Mutating a minibinder against a Lachnospiraceae SH3b domain-containing protein

Our target was an SH3b domain-containing protein from a Lachnospiraceae bacterium.

Target sequence: MSDMENKLTNEALENVTGGNDGMGEGTYSVRDINPIWVRVTSSSLNCRYWPNGRIAKVYERGHKLKVDGITTDGEWYRLWIYNPEGGECYGYIYKAYTERI

Starting binder sequence: MRPTEREVRREARRILRRLGASPSKIAYIDRQVRRFRRLVRALGISQLVVPFRVPDGPRLALISKRRDGGLRITVIRLRRQ

The two are predicted to dock like this:
Amino acid sequence: MSDMENKLTNEALENVTGGNDGMGEGTYSVRDINPIWVRVTSSSLNCRYWPNGRIAKVYERGHKLKVDGITTDGEWYRLWIYNPEGGECYGYIYKAYTERI
Amino acid sequence: MRPTEREVRREARRILRRLGASPSKIAYIDRQVRRFRRLVRALGISQLVVPFRVPDGPRLALISKRRDGGLRITVIRLRRQ
């Protein structure tokens, strides 16, 4: 899977979820999992504040991440991320672009 | 002691009002709390993630189940952009 295709896919997903910010209708259900380590398999992988939402940060191929939740549709892993503006903050990465370590 | 669910919801409404959330937005968040409880029973979820806007920018309401079974509502400020 090419680096350009991954970036385009993530950007397309971001555009779709932009409506969730403004609509007040989007919600995302998450189940806890026992923490596991995953590795990014795409050239880059967006980490978003909610599934398909605004990009919080971007990880590069090979980056190792500890995830502790999964959305009920099974498509997004949850992980804890730093929020410089304070408070508890999670990020969401597309599971298909990771592999378990 | 831990706050009751009613106290948690009341405090969340106070925070939302302080952030300038409209009455309809506050009602929307309260509906998501009720939906969360149904989804906990039906699907065993531990968290519902609710993005929304206030005049000062985007926010997330994190509605979650505490380890002791109680309710937690956290409102998180998001980075601009």

Every structure and every effect on binding described here was predicted by computation, and none was measured.

1. In the first round, the prediction was that Phe52Glu may render the binder far less potent than the starting design. Phe52, in the binder's first strand, had no stable contact with the target, yet with glutamate there the complex could no longer be placed reliably. Perhaps the ring supported the binder's own fold, which a charged residue less suited to strands could not do. The starting design remained the incumbent.

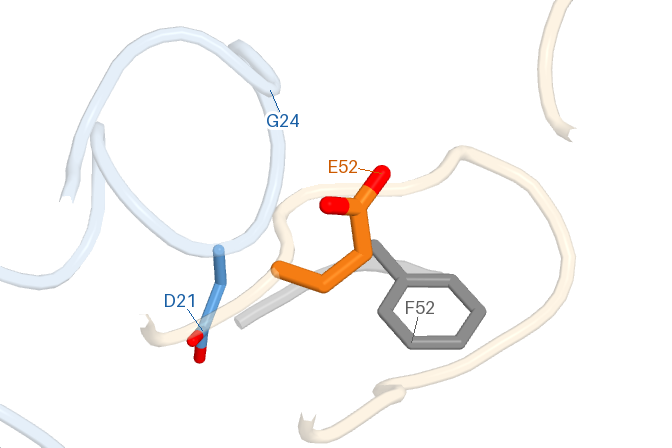
Phe52Glu is overlaid on the earlier pose, with the old side chain gray, the new one orange, and target Asp21 and Gly24 blue. These views use one predicted model apiece and draw its polar contacts as dashes; the text counts only contacts that most of the models share.

2. Next we examined Tyr28Thr together with Ile76Lys, and predicted binding was diminished. Binder Tyr28, in the second helix, had rested against target Glu25 and hydrogen-bonded to its backbone, while Ile76, in the third strand, had touched target Glu88. The variant gave no dependable pose. Threonine may have been too short to stand in for tyrosine, but either mutation could have been responsible, and both were dropped.

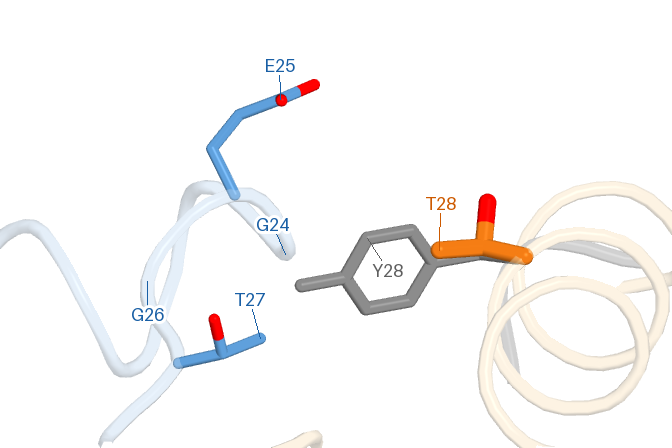
Tyr28Thr is overlaid on the earlier pose, beside target residues Gly24 through Thr27.

3. Against the incumbent, Gln47Met likely won on binding, and by a wide margin. Gln47, in the binder's first strand, had hydrogen-bonded to target Arg78 and Tyr92. Methionine gave up those bonds but kept the backbone pairing with target Val30 and the packing against Tyr90. The pose shifted: binder Tyr28 moved its hydrogen bond from target Glu25 to Thr27, while binder Arg35 and Arg79 let go of target Thr27 and Tyr49, respectively. A flexible, nonpolar side chain plausibly suited this aromatic patch better than an amide, which must shed water to bind. Met47 was carried forward.

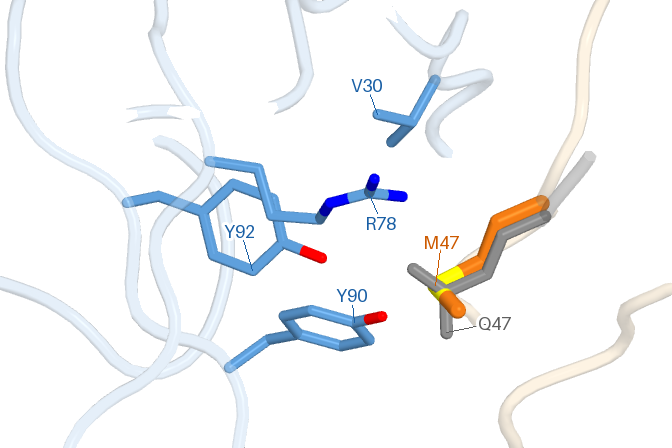
Gln47Met is shown with the old binder laid onto the new pose, among target Val30, Arg78, Tyr90 and Tyr92.

4. Val8Tyr, by the prediction, rendered the binder much less potent than the new incumbent. Val8 sat in the binder's first helix without any lasting hold on the target, and the tyrosine variant had no trustworthy placement. The contacts offered no explanation, although a large ring in place of a small valine could have crowded the binder's fold. Valine stayed.

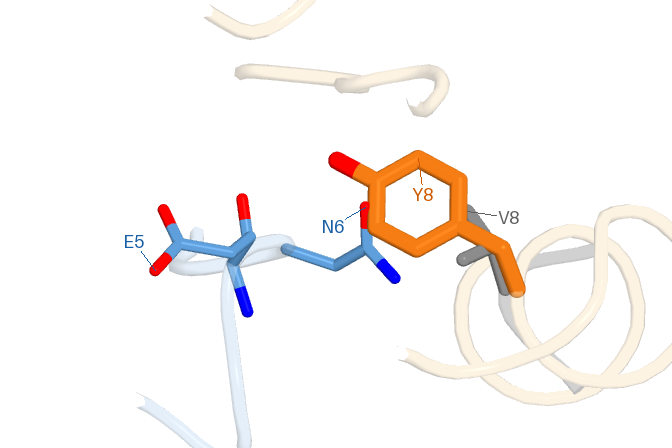
Val8Tyr is superimposed on the earlier pose, with target Glu5 and Asn6.

5. This round examined Leu78Phe with Arg79Phe, and modelled binding was sharply diminished. In the binder's terminal loop, Leu78 had nestled against target Tyr49 and Trp50, and the backbone of Arg79 had hydrogen-bonded to target Arg54. You might expect aromatic rings to welcome more rings, but no convincing complex emerged. Two phenylalanines may have been too bulky here, though we could not separate their effects. Neither was kept.

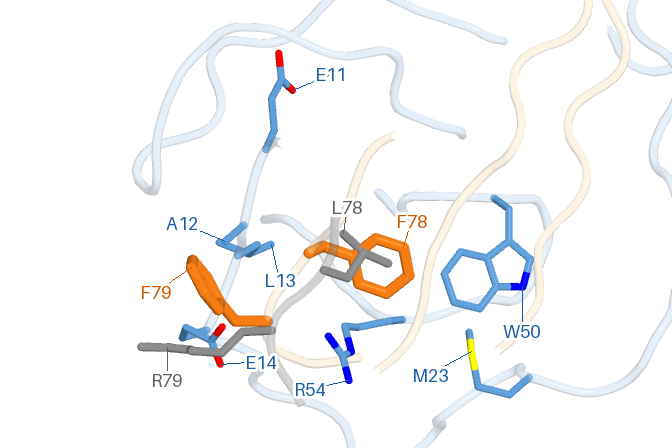
Leu78Phe and Arg79Phe are overlaid on the earlier pose, with target residues including Met23, Trp50 and Arg54.

6. Ser46Thr likely lost heavily to the incumbent on binding. Ser46, at the start of the binder's first strand, paired backbone to backbone with target Val30, and both hydrogen-bonded to and leaned on target Asp32. Threonine, which keeps the hydroxyl and adds a methyl group, made all the same contacts. The pose did shift, but the local contacts did not account for the loss. The incumbent kept its serine.

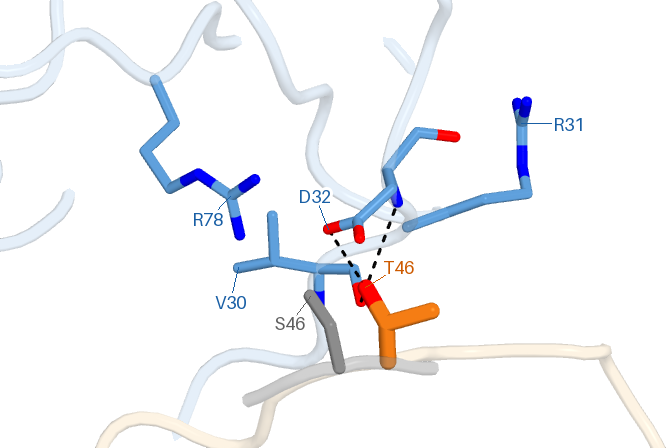
Ser46Thr is shown with target Val30, Arg31, Asp32 and Arg78.

7. For Ile45Val, the prediction was that it may make the binder more potent than the incumbent. This position lay in the loop leading into the binder's first strand, and both side chains rested on target Ser29. Valine is branched like isoleucine but one carbon smaller. The pose shifted, so the trim may have let the neighboring strand settle more comfortably, though no new contact showed this. Val45 joined Met47 in the incumbent.

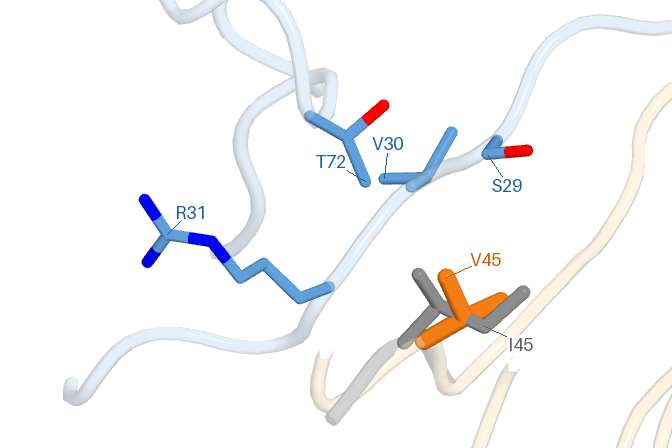
Ile45Val is shown with the old binder laid onto the new pose, near target Ser29, Val30, Arg31 and Thr72.

8. We then examined Ser46Thr paired with Arg79Pro, and predicted binding was enhanced. Thr46 again reproduced serine's contacts with target Val30 and Asp32. In the binder's terminal loop, Pro79 retained arginine's backbone hydrogen bond to target Arg54 and its packing against Pro84 and Glu85, and it also reached target Tyr49. Binder Arg77 gained contact with target Glu85. Proline restricts the backbone and may have steadied the loop, but this round alone could not divide the credit. Both mutations were carried forward.

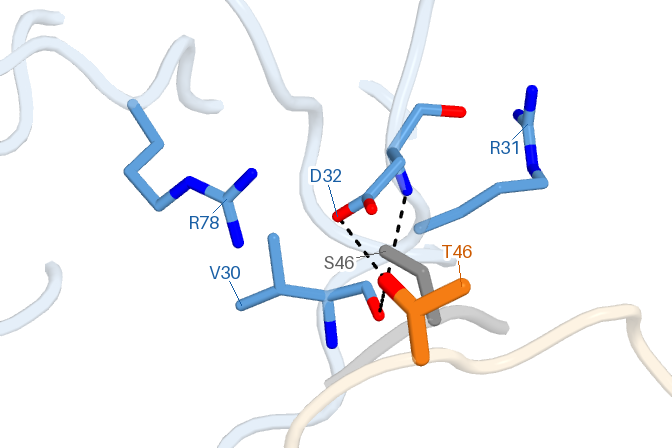
Ser46Thr, one mutation of the pair, is shown beside target Val30, Arg31, Asp32 and Arg78.

9. Against that incumbent, Leu62Val likely tied on binding. Leu62, in the binder's second strand, had reached target Tyr90, and the shorter valine did not. Elsewhere, binder Arg38 lost its salt bridge to target Glu11, binder Pro58 met target Arg54, and binder Arg53 touched target Asp21 while approaching the like charge of Arg54. Either these changes offset one another or the leucine's contact mattered little. The incumbent stood.

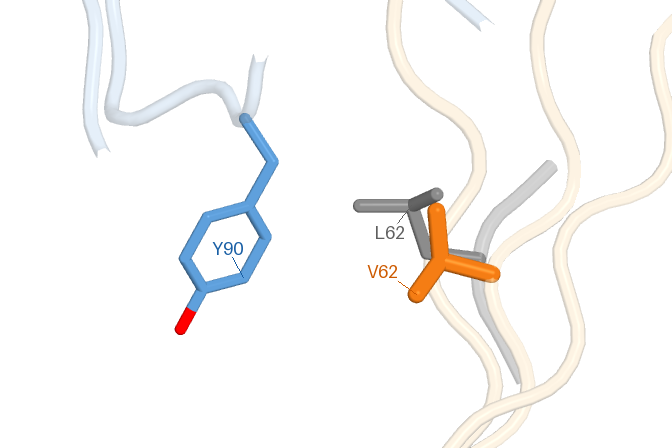
Leu62Val is shown with target Tyr90.

10. Leu60Tyr was predicted to leave the binder far less potent than the incumbent. Leu60, also in the second strand, lay against target Trp50. Tyrosine did too, but the pose moved and other interactions fell away: binder Tyr28 with target Thr27, binder Arg38 with target Glu11, and binder Arg77 with target Glu85. The larger ring may have kept its own contact by pushing the rest of the binder out of position. Leucine was retained.

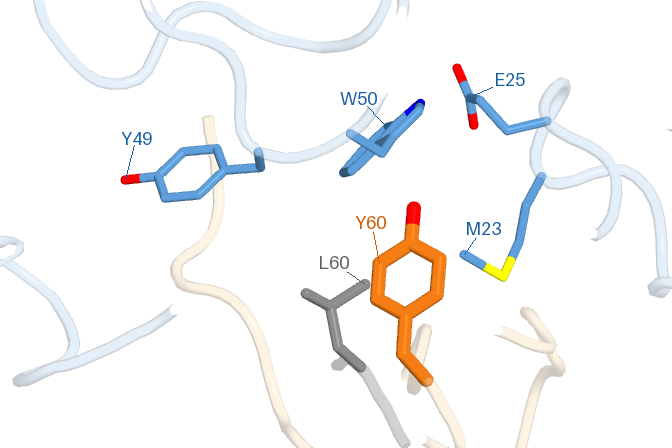
Leu60Tyr is shown among target Met23, Glu25, Tyr49 and Trp50.

11. Here we examined Leu78Lys, which greatly diminished computed binding. The leucine in the binder's terminal loop had lain against target Tyr49 and Trp50, and with lysine the binder found no reliable position. A charged tip is costly to bury. Taken with the phenylalanine pair in round 5, this suggested a preference for a nonpolar side chain of moderate size, though only lysine was tested alone. Leu78 stayed.

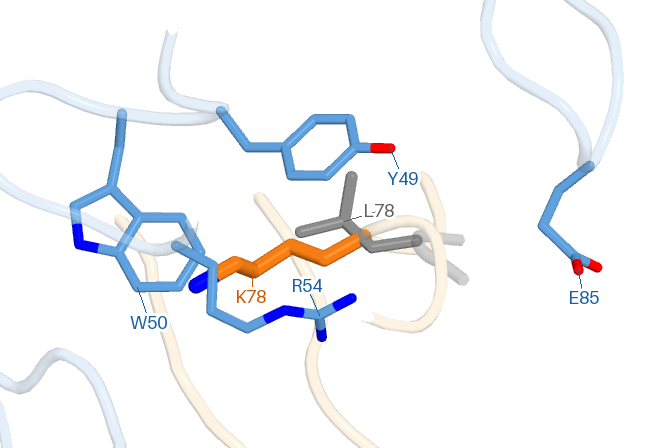
Leu78Lys is superimposed on the earlier pose, with target Tyr49, Trp50, Arg54 and Glu85.

12. Arg35Gln likely drew level with the incumbent on binding. Arg35, in the binder's second helix, had formed a salt bridge with target Glu14, whereas the neutral glutamine made no persistent contact. The bridge from binder Arg38 to target Glu11 went as well. In exchange, binder Lys25 formed a salt bridge with target Asp21, binder Arg53 touched that same aspartate, and binder Gln32 hydrogen-bonded to target Thr27. These polar contacts seemed interchangeable, and the mutation was not adopted.

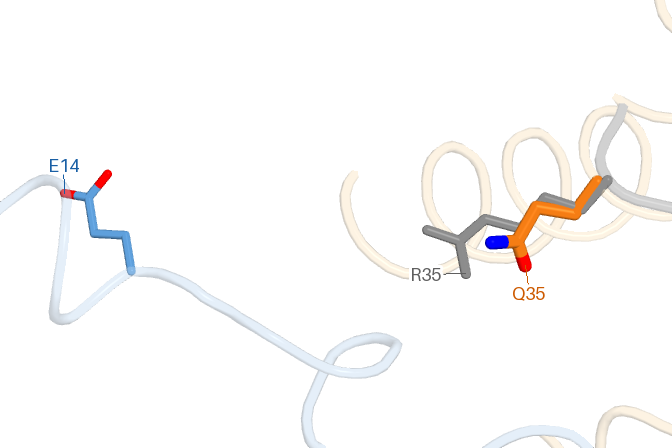
Arg35Gln is shown with target Glu14.

13. With Arg53Lys, the prediction was that the binder may be about as potent as the incumbent. Arg53, in the first strand, rested on target Met23, and lysine kept that contact while adding one with target Asp21. Both residues offer a long hydrocarbon stem and a positive tip, so arginine's particular head group was apparently unnecessary. With nothing gained overall, arginine remained.

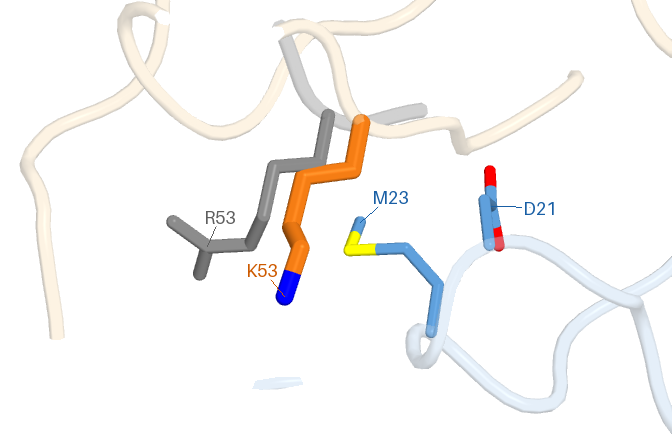
Arg53Lys is shown beside target Asp21 and Met23.

14. Next came the reversion Thr46Ser, and predicted binding was essentially unaffected. Serine made the same first-strand contacts with target Val30 and Asp32 as threonine. Because this variant still carried Pro79, it pointed to the proline as the probable source of the gain in round 8. Threonine had thus been costly in round 6 and neutral here, suggesting that its effect depended on the surrounding sequence. The incumbent kept Thr46.

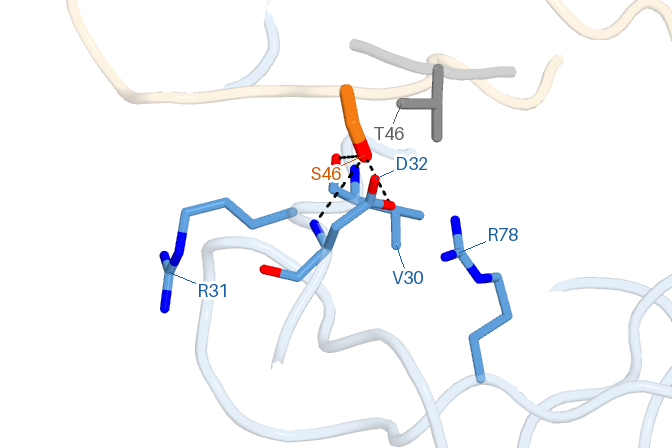
Thr46Ser is shown with target Val30, Arg31, Asp32 and Arg78.

15. Against the incumbent, Arg38Tyr likely tied on binding. In the binder's second helix, arginine's salt bridge with target Glu11 gave way to a tyrosine lying against target Ala12. Salt bridges exposed to water often contribute little, so this one may have been dispensable, or the new packing may have made up for it. Arg38 was kept.

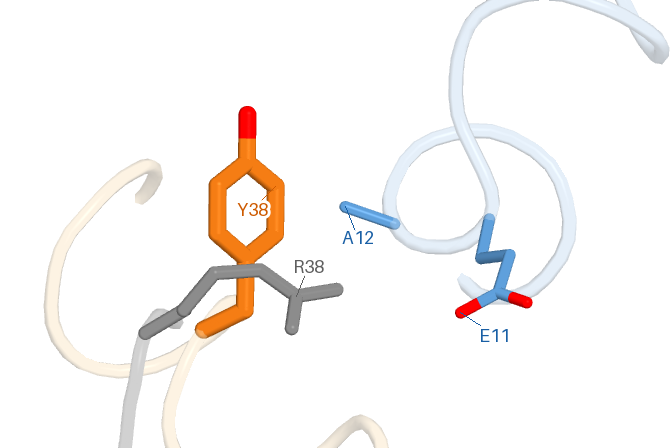
Arg38Tyr is shown near target Glu11 and Ala12.

16. We examined Leu62Ile, and modelled binding was about the same. Isoleucine matches leucine in size but branches closer to the backbone, and like valine it lost the second strand's contact with target Tyr90. Binder Arg53 gained a hydrogen bond to the backbone of target Asp21, while binder Arg38 parted from target Glu11. This strengthened the inference that position 62 did not need to touch the target. The incumbent was unchanged.

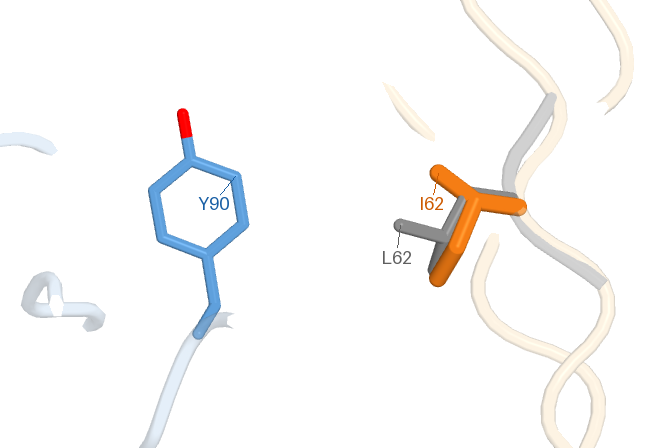
Leu62Ile is shown with target Tyr90.

17. Lys25Thr and Gly44Val together were predicted to render the binder far less potent than the incumbent. Lys25, in the second helix, had no regular partner on the target, and Gly44, in the loop before the first strand, only grazed target Arg31. The variant could not be positioned with any certainty. Glycine can adopt backbone angles that valine cannot, so a strained turn was one possibility, but neither mutation was tested alone. Both were discarded.

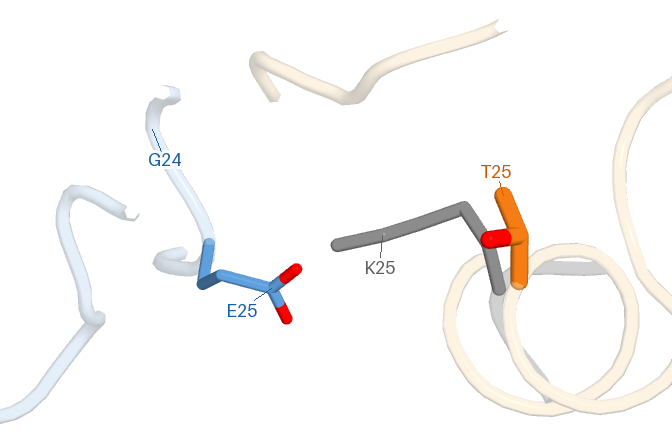
Lys25Thr is overlaid on the earlier pose, with target Gly24 and Glu25.

18. Leu48Phe likely lost to the incumbent on binding. In the binder's first strand, leucine and phenylalanine both lay across target Thr27 and Ser29, and the variant even gained a hydrogen bond from binder Gln32 to target Thr27. The contacts therefore left the loss unexplained. A rigid, flat ring may simply have fitted less well over these small side chains. Leucine stayed.

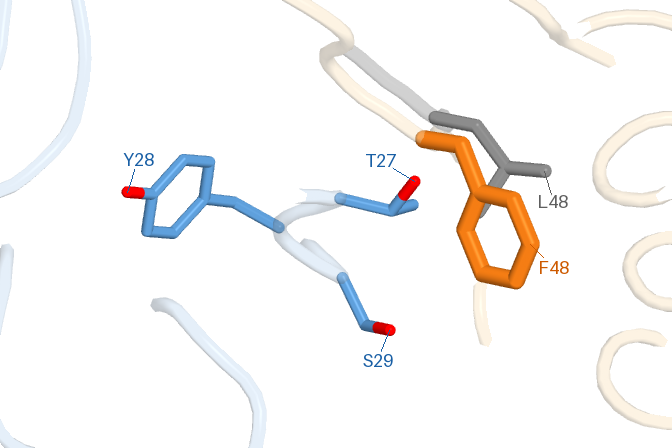
Leu48Phe is shown against target Thr27, Tyr28 and Ser29.

19. For Arg38Leu with Gln81Trp, the prediction was that the pair may leave the binder about as potent as the incumbent. Leucine, in the second helix, gave up the salt bridge to target Glu11 and found no replacement. At the binder's tip, where glutamine had only brushed target Arg54, tryptophan settled against target Met23, Trp50 and Arg54. A gain could have cancelled a loss, or both could have been negligible. Neither mutation was carried forward.

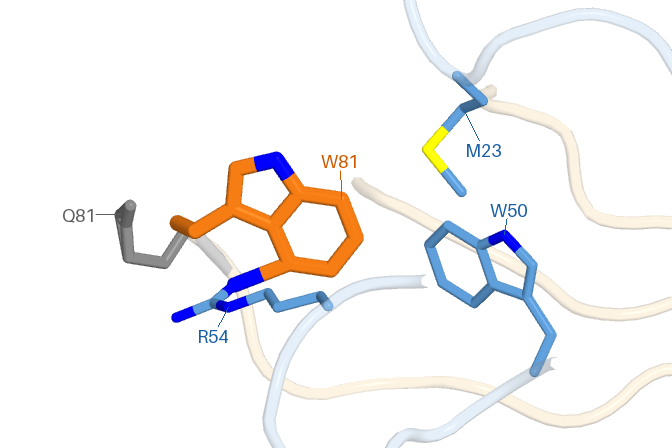
Gln81Trp is shown among target Met23, Trp50 and Arg54.

The best design overall was the incumbent from round 8, carrying Ile45Val, Ser46Thr, Gln47Met and Arg79Pro. It was predicted to bind far better than the starting design, and its interface was modelled with confidence.

Final binder sequence: MRPTEREVRREARRILRRLGASPSKIAYIDRQVRRFRRLVRALGVTMLVVPFRVPDGPRLALISKRRDGGLRITVIRLPRQ

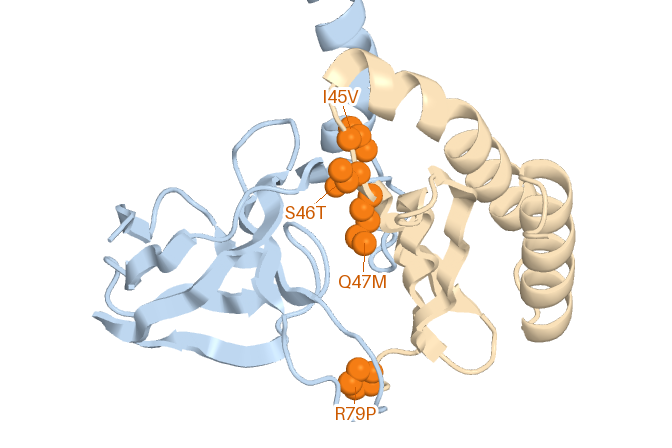
The whole final complex is shown with the target pale blue, the binder pale orange, and the side chains that differ from the start as orange spheres.

So what did this target want from a binder? The predictions favored a strand pairing with the target's own, through backbone hydrogen bonds from binder positions 46 and 47 to target Val30 and from binder Val49 to target Tyr28. Along that stretch they favored valine over isoleucine at 45, methionine over glutamine at 47 against target Tyr90, and leucine over phenylalanine at 48. At 46, serine or threonine supplied a hydroxyl beside target Asp32, though threonine was tolerated only in the later sequence.

Around target Tyr49 and Trp50, the predictions favored nonpolar side chains of modest size: binder Leu60, Leu78 and Pro79, alongside Pro51, which was never varied. There was more freedom at binder positions 35, 38, 53 and 62, where contacts came and went with little change in predicted binding.

The predictions argued against tyrosine at binder position 60 and lysine at 78, and against glutamate at 52 or tyrosine at 8, where the original residues may have supported the fold. They also disfavored the pairs Tyr28Thr with Ile76Lys, Leu78Phe with Arg79Phe, and Lys25Thr with Gly44Val. On the whole, they appeared to favor a close nonpolar fit around the paired strands and the target's aromatic rings over added bulk or extra polar contacts.